The starting design was a nanobody directed at the cobalamin biosynthesis protein CobU from Anoxybacillus, sitting across a patch of helices and their neighbouring loops. All structures and binding effects described here were predicted by computer, not measured.

Target sequence: MHFVSGGAFQGKRKWVNAHYSFTHTPYSWYCAYENMFPLPHDETASVVVLEGIEHWIREYFFPYTDDEKEAIMSYIYAWERWEKEKKRTVIWIGCDISQGIVPIDSHERAWRDAVGWTYQQLARICSRVDYIWCGMNEQIK

Starting nanobody: QVQLVETGGGLVQPGGSLRLSCTASGFTFTNSILTWYRQAPGKQRELVAVIVSSKNYTNYTDSVRGRFTISRDNTKNMVYLQMNSLKPEDTAVYYCNVLDDDSWGQGTQVTVSS

Predicted starting complex, target first:
């Protein structure tokens, strides 16, 4: 899998579109503003973009207990298995929300911690990791 | 080995109710994402409902929202689908599943006819 991170408005979506050139490949693009997190069993495309995992964590995987962390891991591994079964590609896009002042609200702090933990797992599991800054990539892995 | 056994299907009139049950084994139930799917004759299997972990966060396909309720009992390793206000369009074989497994049970037939 490929994990693409970076701050808000850094051009992550545009970079992924340019890097993969989807014009000749069946693909599905799931944005957390528009969609619930998709399930691998339902997917018929060969390329899947999962954009906004930090938002899905906030909406569907709280409170951030050990059970919810294991559910997030199960979800990531289900997409890894889907990718490995055939010639398929899974691309994760996650906003780096760790920048700036620590929130006063305990729920917002717990969310930032859960996202940070999840991104560490994605970076470990994914075969490629890129960080996007000002429309440019740095391949970290 | 993951094993899933669906029960509680049957014949019911439009507007009726059924409660489907699923017994699950071979995985850690309490931290699983659990689903109900259905397959009508000549159609692809479709997602009906999902329940996330022990906190009972749920979602539904639009056609069943407000009529169907997914739930779980972690002490019995069971997942349920309460189906109310049944319509002929709900006629299908219903399957439960766990997110990270490709194994499917035999399913349970639900038939809604006047």

Residues are numbered sequentially along each chain, not by an antibody scheme. The middle of the interface was hydrophobic. The binder's Ile33 (CDR1) rested on target Phe61, its Val52 (CDR2) on Phe37 and Phe61, and its Leu99 (CDR3) on Leu39, Tyr75 and Ala78. At one edge, binder Asn31, Ser53 and Ser54 met an acidic stretch of the target formed by Asp67, Glu68 and Glu70. The nanobody's framework also took part, with Tyr37, Leu47 and Trp104 against target Asp42, Leu39 and His41, respectively.

Each variant was made from the best design so far, called the current lead, and compared with it.

## Variant 1

Binder Ser53 to Leu in CDR2, together with Asp100 to Gln in CDR3, reduced predicted binding. Ser53 had hydrogen-bonded to target Glu68, and Asp100 to target Ser74 and, through its backbone, Arg81. The variant could not be placed reliably on the target. Leucine cannot replace a hydroxyl's hydrogen bond, but either mutation could have been responsible.

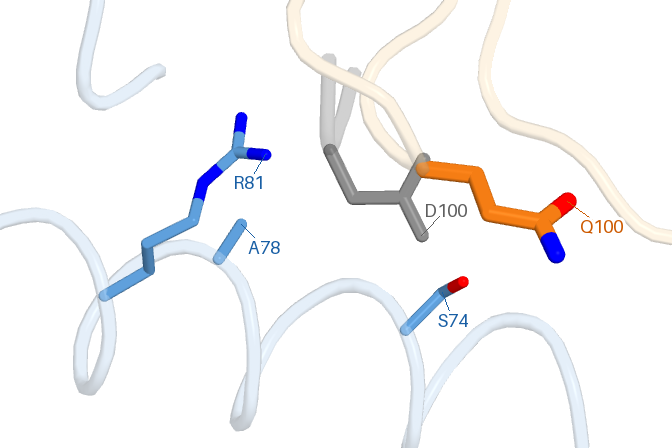
Asp100 to Gln, laid onto the earlier pose near target Ser74, Ala78 and Arg81, with the old side chain gray, the new one orange and target residues blue. Here and below, any dashes link polar atoms that lie close in one sampled model; the text counts only contacts that most of the models share.

## Variant 2

Predicted binding was reduced by Leu99 to Phe combined with Asp101 to Leu, both in CDR3. Leu99 had nestled against target Leu39, Tyr75 and Ala78, whereas Asp101 only grazed His41 and Arg81. No dependable arrangement of the complex emerged, and the effect of the larger ring could not be separated from that of the lost charge.

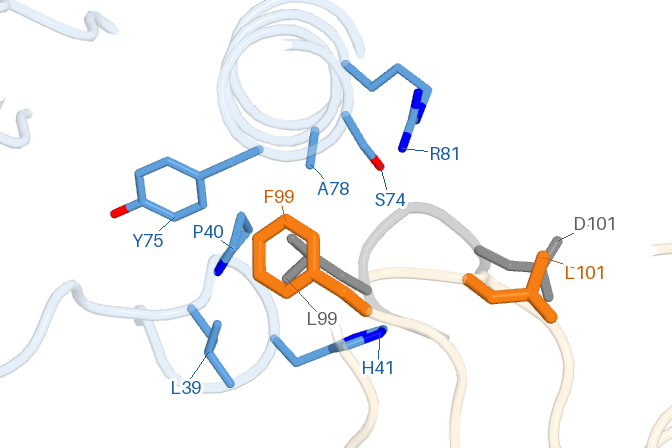
Leu99 to Phe and Asp101 to Leu, with target Leu39, His41, Tyr75 and Arg81.

## Variant 3

In CDR1, Thr28 to Asn and Asn31 to Ala improved predicted binding, and both were carried forward. Thr28 had made no lasting contact, but Asn28 lay against target Glu70 and hydrogen-bonded to it, as an amide can with a carboxylate. Ala31 kept its predecessor's contact with Glu70 and added target Asp67.

Nearby, binder Ile33 reached target Phe37, and binder Lys55 reached Phe62. The binder's Ser54 gave up its bond to target Asp67 and replaced Ser53 as the partner of Glu68. The gain belonged to the two mutations as a pair.

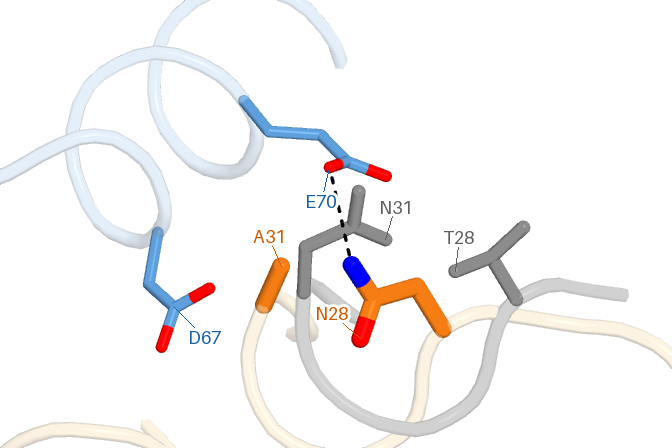
Thr28 to Asn and Asn31 to Ala, beside target Asp67 and Glu70.

## Variant 4

Mutating binder Leu99 to Tyr greatly reduced predicted binding. Leucine had fitted against target Leu39, Tyr75 and Ala78, and with tyrosine the nanobody found no convincing position. The long, rigid side chain and its hydroxyl were probably hard to accommodate in this largely nonpolar site.

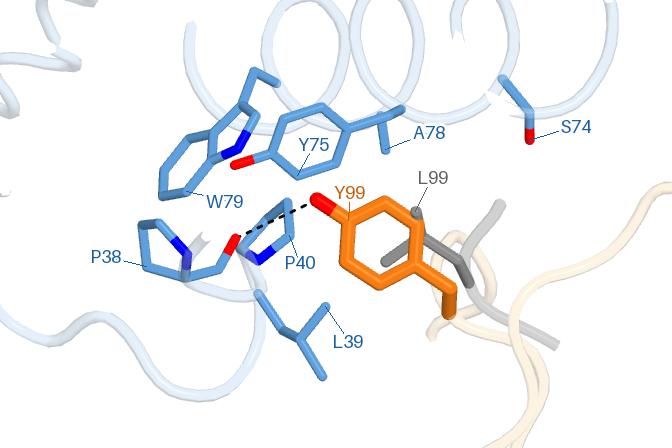
Leu99 to Tyr, among target Leu39, Tyr75, Ala78 and Trp79.

## Variant 5

With Asn59 to Tyr in CDR2 and Leu99 to Phe in CDR3, predicted binding was essentially unchanged, and neither was kept. Tyr59 touched target Met36, as asparagine had. Phe99 retained leucine's partners and added target Pro40 and Ser74.

Elsewhere contacts were traded: binder Asp102 gained a hydrogen bond to target His41, for example, while binder Ser54 lost its bond to Glu68. Phenylalanine could therefore fit at position 99, at least alongside Tyr59, but touching more of the target brought no net benefit.

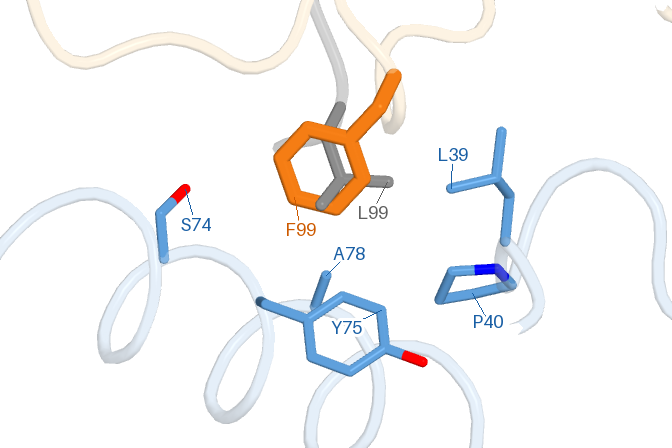
Leu99 to Phe, with target Leu39, Pro40, Ser74, Tyr75 and Ala78.

## Variant 6

Ile33 to Asp in CDR1 sharply reduced predicted binding. Isoleucine had lain against the rings of target Phe37 and Phe61, and the variant had no trustworthy pose. Burying a carboxylate strips it of water, and phenylalanine rings offer little in return, which likely explains the loss.

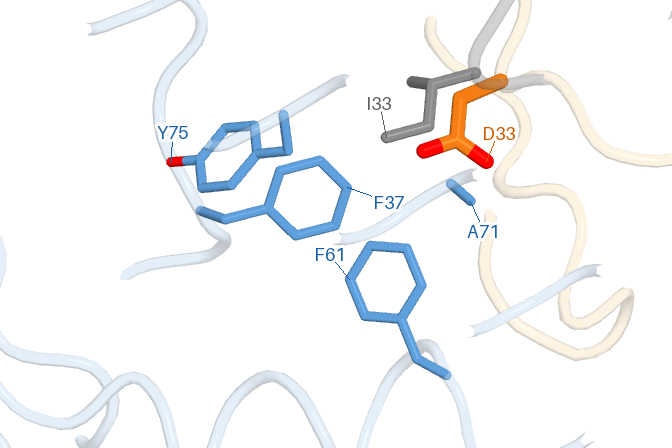
Ile33 to Asp, laid onto the earlier pose by target Phe37, Phe61, Ala71 and Tyr75.

## Variant 7

Changing binder Asn28 to Asp reduced predicted binding. The hydrogen bond and packing with target Glu70 disappeared, leaving a negative charge near both Asp67 and Glu70. Because the two side chains are almost the same shape, the probable cause was chemical: a hydrogen-bond donor had become a group that the acidic stretch repels.

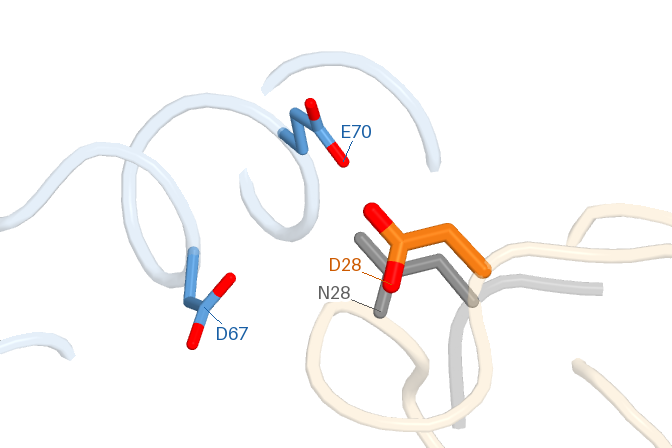
Asn28 to Asp, near target Asp67 and Glu70.

## Variant 8

Lys55 to Asn in CDR2 improved predicted binding and joined the current lead. Lysine had formed a salt bridge with target Glu68, leaned on Phe62 and Pro63, and hydrogen-bonded to the Pro63 backbone. Asparagine instead bonded to the backbone of target Tyr60 and Phe62. An exposed salt bridge from a flexible side chain is often worth little, and the short amide may have held this loop at a lower cost in lost motion.

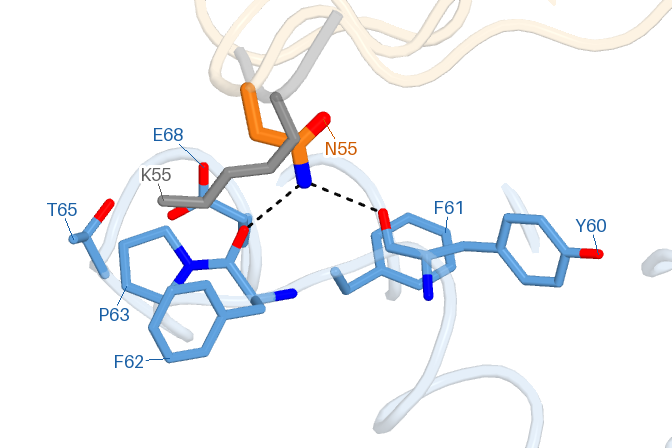
Lys55 to Asn, with target Tyr60, Phe62, Pro63 and Glu68.

## Variant 9

Predicted binding was reduced when Ala31 in CDR1 was mutated to Tyr. Both side chains touched target Asp67 and Glu70, but binder Asn28 now lost its hydrogen bond to Glu70, and binder Tyr37 its contact with His41. New contacts from binder Asn55 and Asn97 to target Glu68 and His41 apparently did not compensate. The bulky ring may have nudged CDR1 out of position.

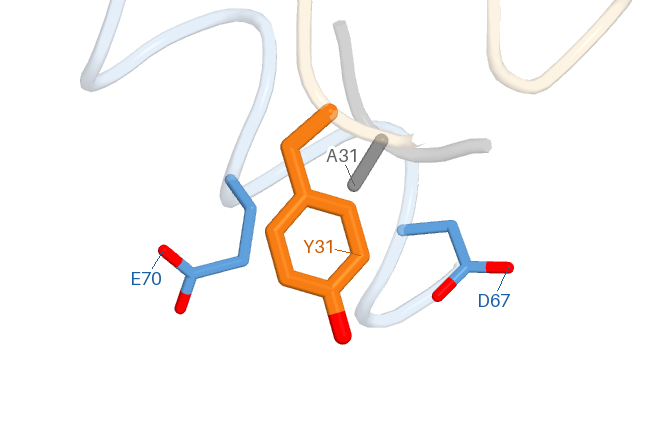
Ala31 to Tyr, beside target Asp67 and Glu70.

## Variant 10

Pairing binder Ile33 to Asp with Leu99 to Phe greatly reduced predicted binding. In the current lead, Ile33 contacted target Phe37, Phe61 and Ala71, and Leu99 contacted Leu39, Tyr75 and Ala78. The variant gave no reliable complex. Since Asp33 alone had been similarly damaging, it was the likelier cause.

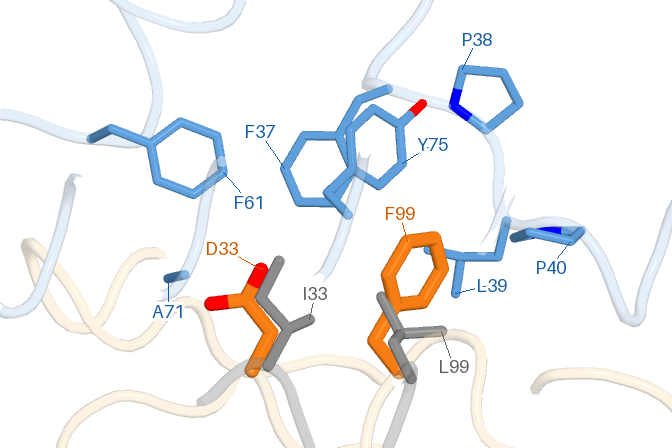
Ile33 to Asp and Leu99 to Phe, laid onto the earlier pose by target Phe37, Leu39, Phe61 and Tyr75.

## Variant 11

The CDR3 mutations Leu99 to His and Asp102 to Ser left predicted binding about the same and were not retained. His99 touched target Ser74 in place of Leu39, Tyr75 and Ala78. Ser102 merely brushed target His41, giving up both a salt bridge with Arg81 and an unfavorable approach to Glu85. These losses and the relief from repulsion may have cancelled.

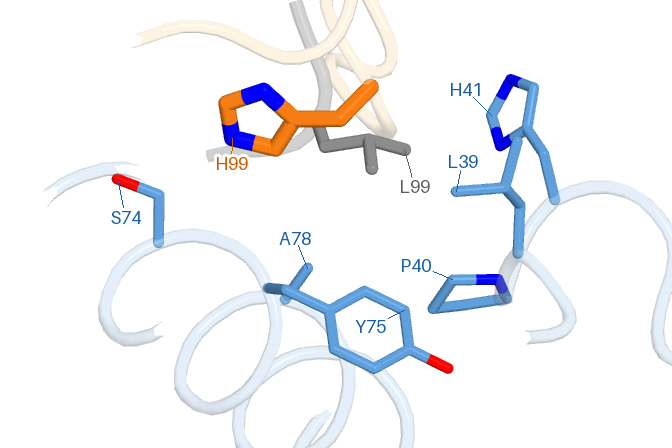
Leu99 to His, among target Leu39, Ser74, Tyr75 and Ala78.

## Variant 12

Val50 to Asp and Tyr57 to Gly, both in CDR2, reduced predicted binding. Valine had rested on target Met36 and tyrosine on target Tyr60, but their replacements scarcely reached the surface. The nanobody shifted: target Phe37 passed from binder Ile33 to Val52, and binder Asn55 lost its bond to the Tyr60 backbone. Both mutations removed nonpolar contact, so either could have unsettled the fit.

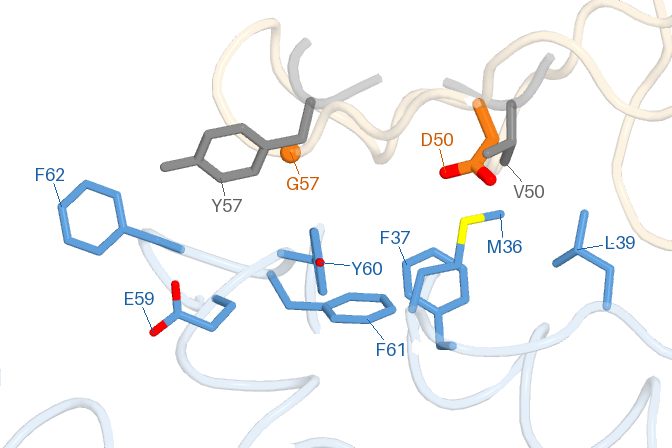
Val50 to Asp and Tyr57 to Gly, with target Met36, Phe37, Leu39 and Tyr60.

## Variant 13

Binder Leu99 to Lys reduced predicted binding. Where leucine had met target Leu39, Tyr75 and Ala78, lysine made no persistent contact. Its charged tip presumably favored water over this nonpolar patch.

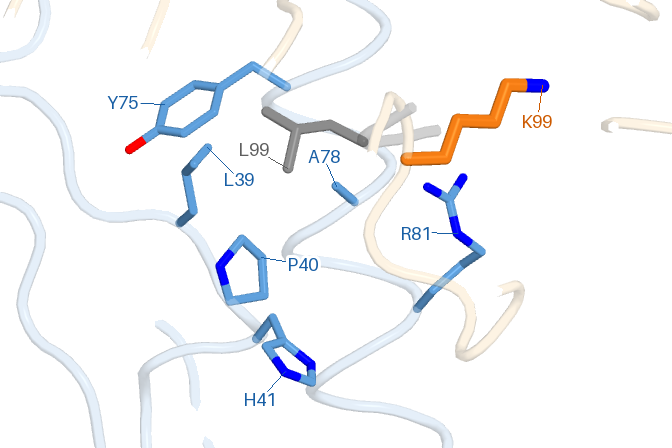
Leu99 to Lys, near target Leu39, Tyr75, Ala78 and Arg81.

## Variant 14

A large reduction in predicted binding followed binder Leu99 to Trp. Leucine's fit against target Leu39, Tyr75 and Ala78 gave way to a complex with no well-defined pose. Together with the tyrosine result, this suggested a size limit, with phenylalanine near the boundary.

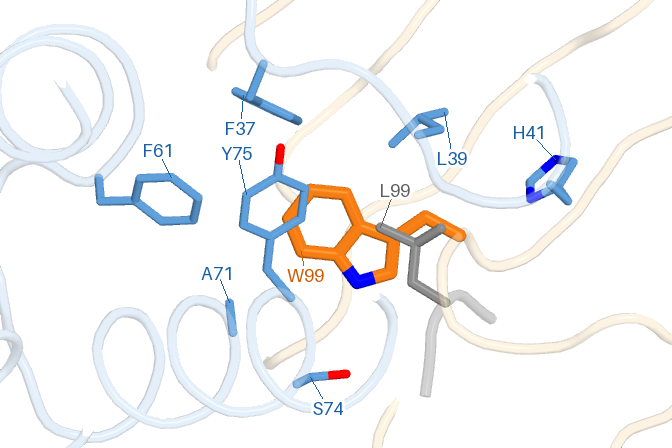
Leu99 to Trp, with target Phe37, Leu39, Phe61 and Tyr75.

## Variant 15

Predicted binding improved with Asp100 to Thr in CDR3, and this variant became the current lead. Threonine stayed against target Ser74, while aspartate's salt bridge and backbone hydrogen bond to target Arg81 were no longer seen. The contacts do not explain the gain, although a neutral side chain may be less costly to shield from water.

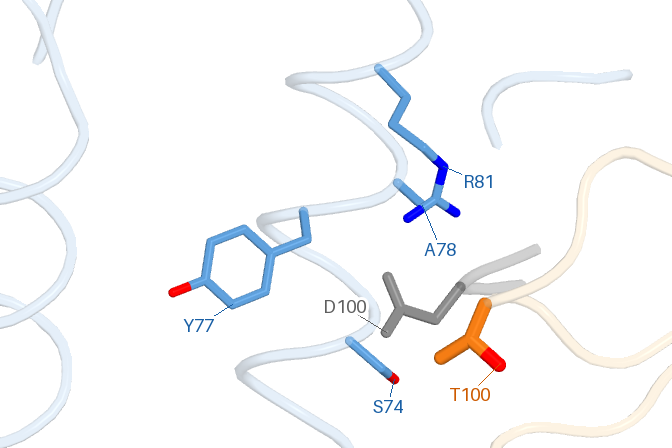
Asp100 to Thr, beside target Ser74, Tyr77, Ala78 and Arg81.

## Variant 16

Val52 to Ile in CDR2 and Leu99 to Val in CDR3 together improved predicted binding, and both were kept. Val52 had been touching target Phe61, and the longer isoleucine reached Phe37 and Tyr60 as well. Val99 lay against target Ser74, giving up leucine's nonpolar partners and a backbone bond to Arg81, while binder Ile33 picked up target Tyr75. The pair may have seated the nanobody more snugly on the aromatic cluster, but neither mutation was tested alone.

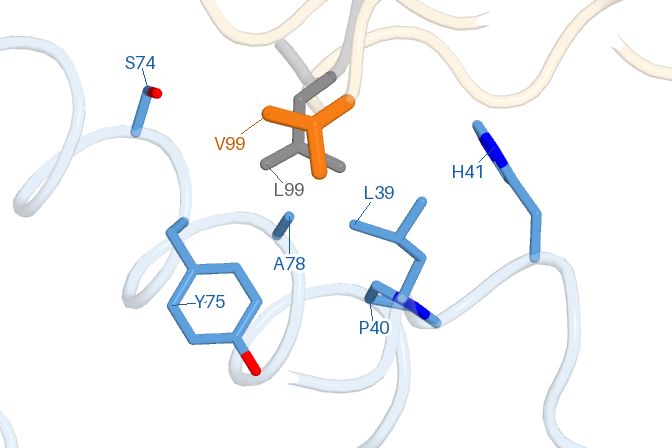
Leu99 to Val, among target Leu39, Ser74, Tyr75 and Ala78.

## Variant 17

Combining binder Asn28 to Leu with Asn55 to His strongly reduced predicted binding. Leu28 could not hydrogen-bond to target Glu70 and found no other stable partner. His55 kept the bond to the backbone of target Phe62 and touched Glu68, but lost the bond to Tyr60. Weakening polar attachments in both CDR1 and CDR2 plausibly caused the drop, though the share of each is unknown.

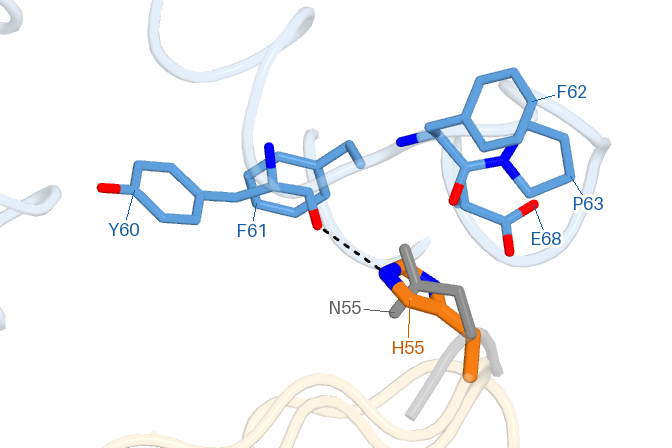
Asn55 to His, with target Tyr60, Phe62, Pro63 and Glu68.

## Variant 18

After Asp102 to Thr in CDR3, predicted binding was practically unchanged, so the current lead stood. Threonine remained against target Arg81, added a hydrogen bond to it and removed the like charge near Glu85. Binder Asn55 and Val99 also gained contact with target Glu68 and Tyr75, respectively. These changes looked favorable, so the contacts leave the neutral result unexplained.

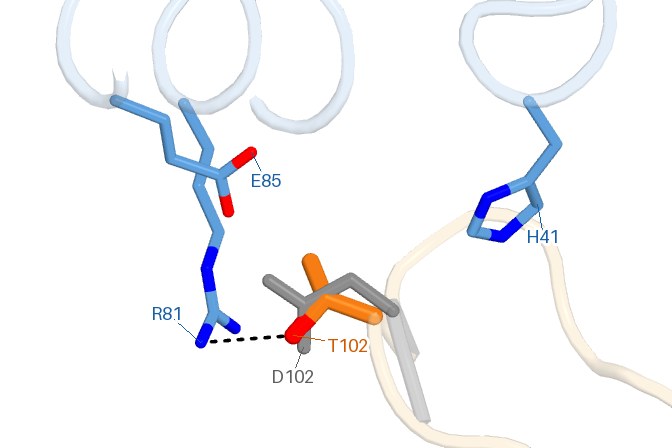
Asp102 to Thr, near target His41, Arg81 and Glu85.

## The final design

The best design was variant 16, with predicted binding greatly improved over the start and a confidently modelled interface. It carried Thr28 to Asn, Asn31 to Ala, Val52 to Ile, Lys55 to Asn, Leu99 to Val and Asp100 to Thr.

Final nanobody: QVQLVETGGGLVQPGGSLRLSCTASGFNFTASILTWYRQAPGKQRELVAVIISSNNYTNYTDSVRGRFTISRDNTKNMVYLQMNSLKPEDTAVYYCNVVTDDSWGQGTQVTVSS

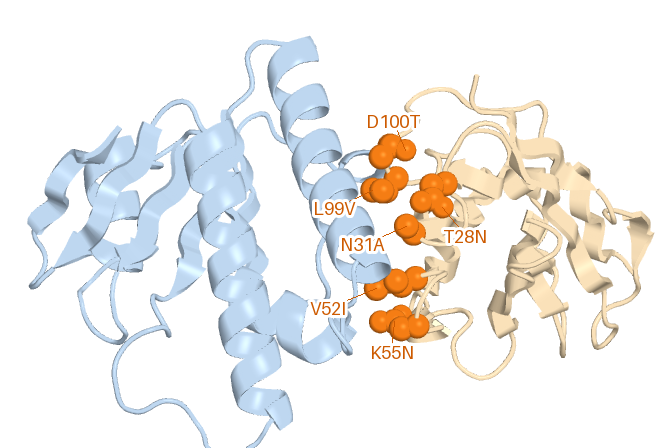
The whole final complex, with the target pale blue, the binder pale orange and side chains that differ from the start as orange spheres.

## What this target wants from a binder

The predictions favored branched hydrophobic side chains at binder positions 33 and 52, against the target's aromatic cluster of Phe37, Tyr60, Phe61 and Tyr75. Binder Val50 and Tyr57 flanked this core, while framework Tyr37, Leu47 and Trp104 covered the target from Leu39 to Asp42.

At the rim they favored neutral amides, with binder Asn28 bonding to target Glu70 and binder Asn55 to the backbone of Tyr60 and Phe62. Small alanine suited binder position 31 better than tyrosine, and threonine suited position 100 better than aspartate. Position 99 was well served by a modest, uncharged side chain such as leucine or, alongside Ile52, valine. Position 102 made little difference among the residues tried.

The predictions argued against charge in the binder's hydrophobic contacts, most clearly aspartate at 33 and lysine at 99. They also disfavored an acid at 28 facing the target's acidic stretch, and rings as large as tyrosine or tryptophan at 99.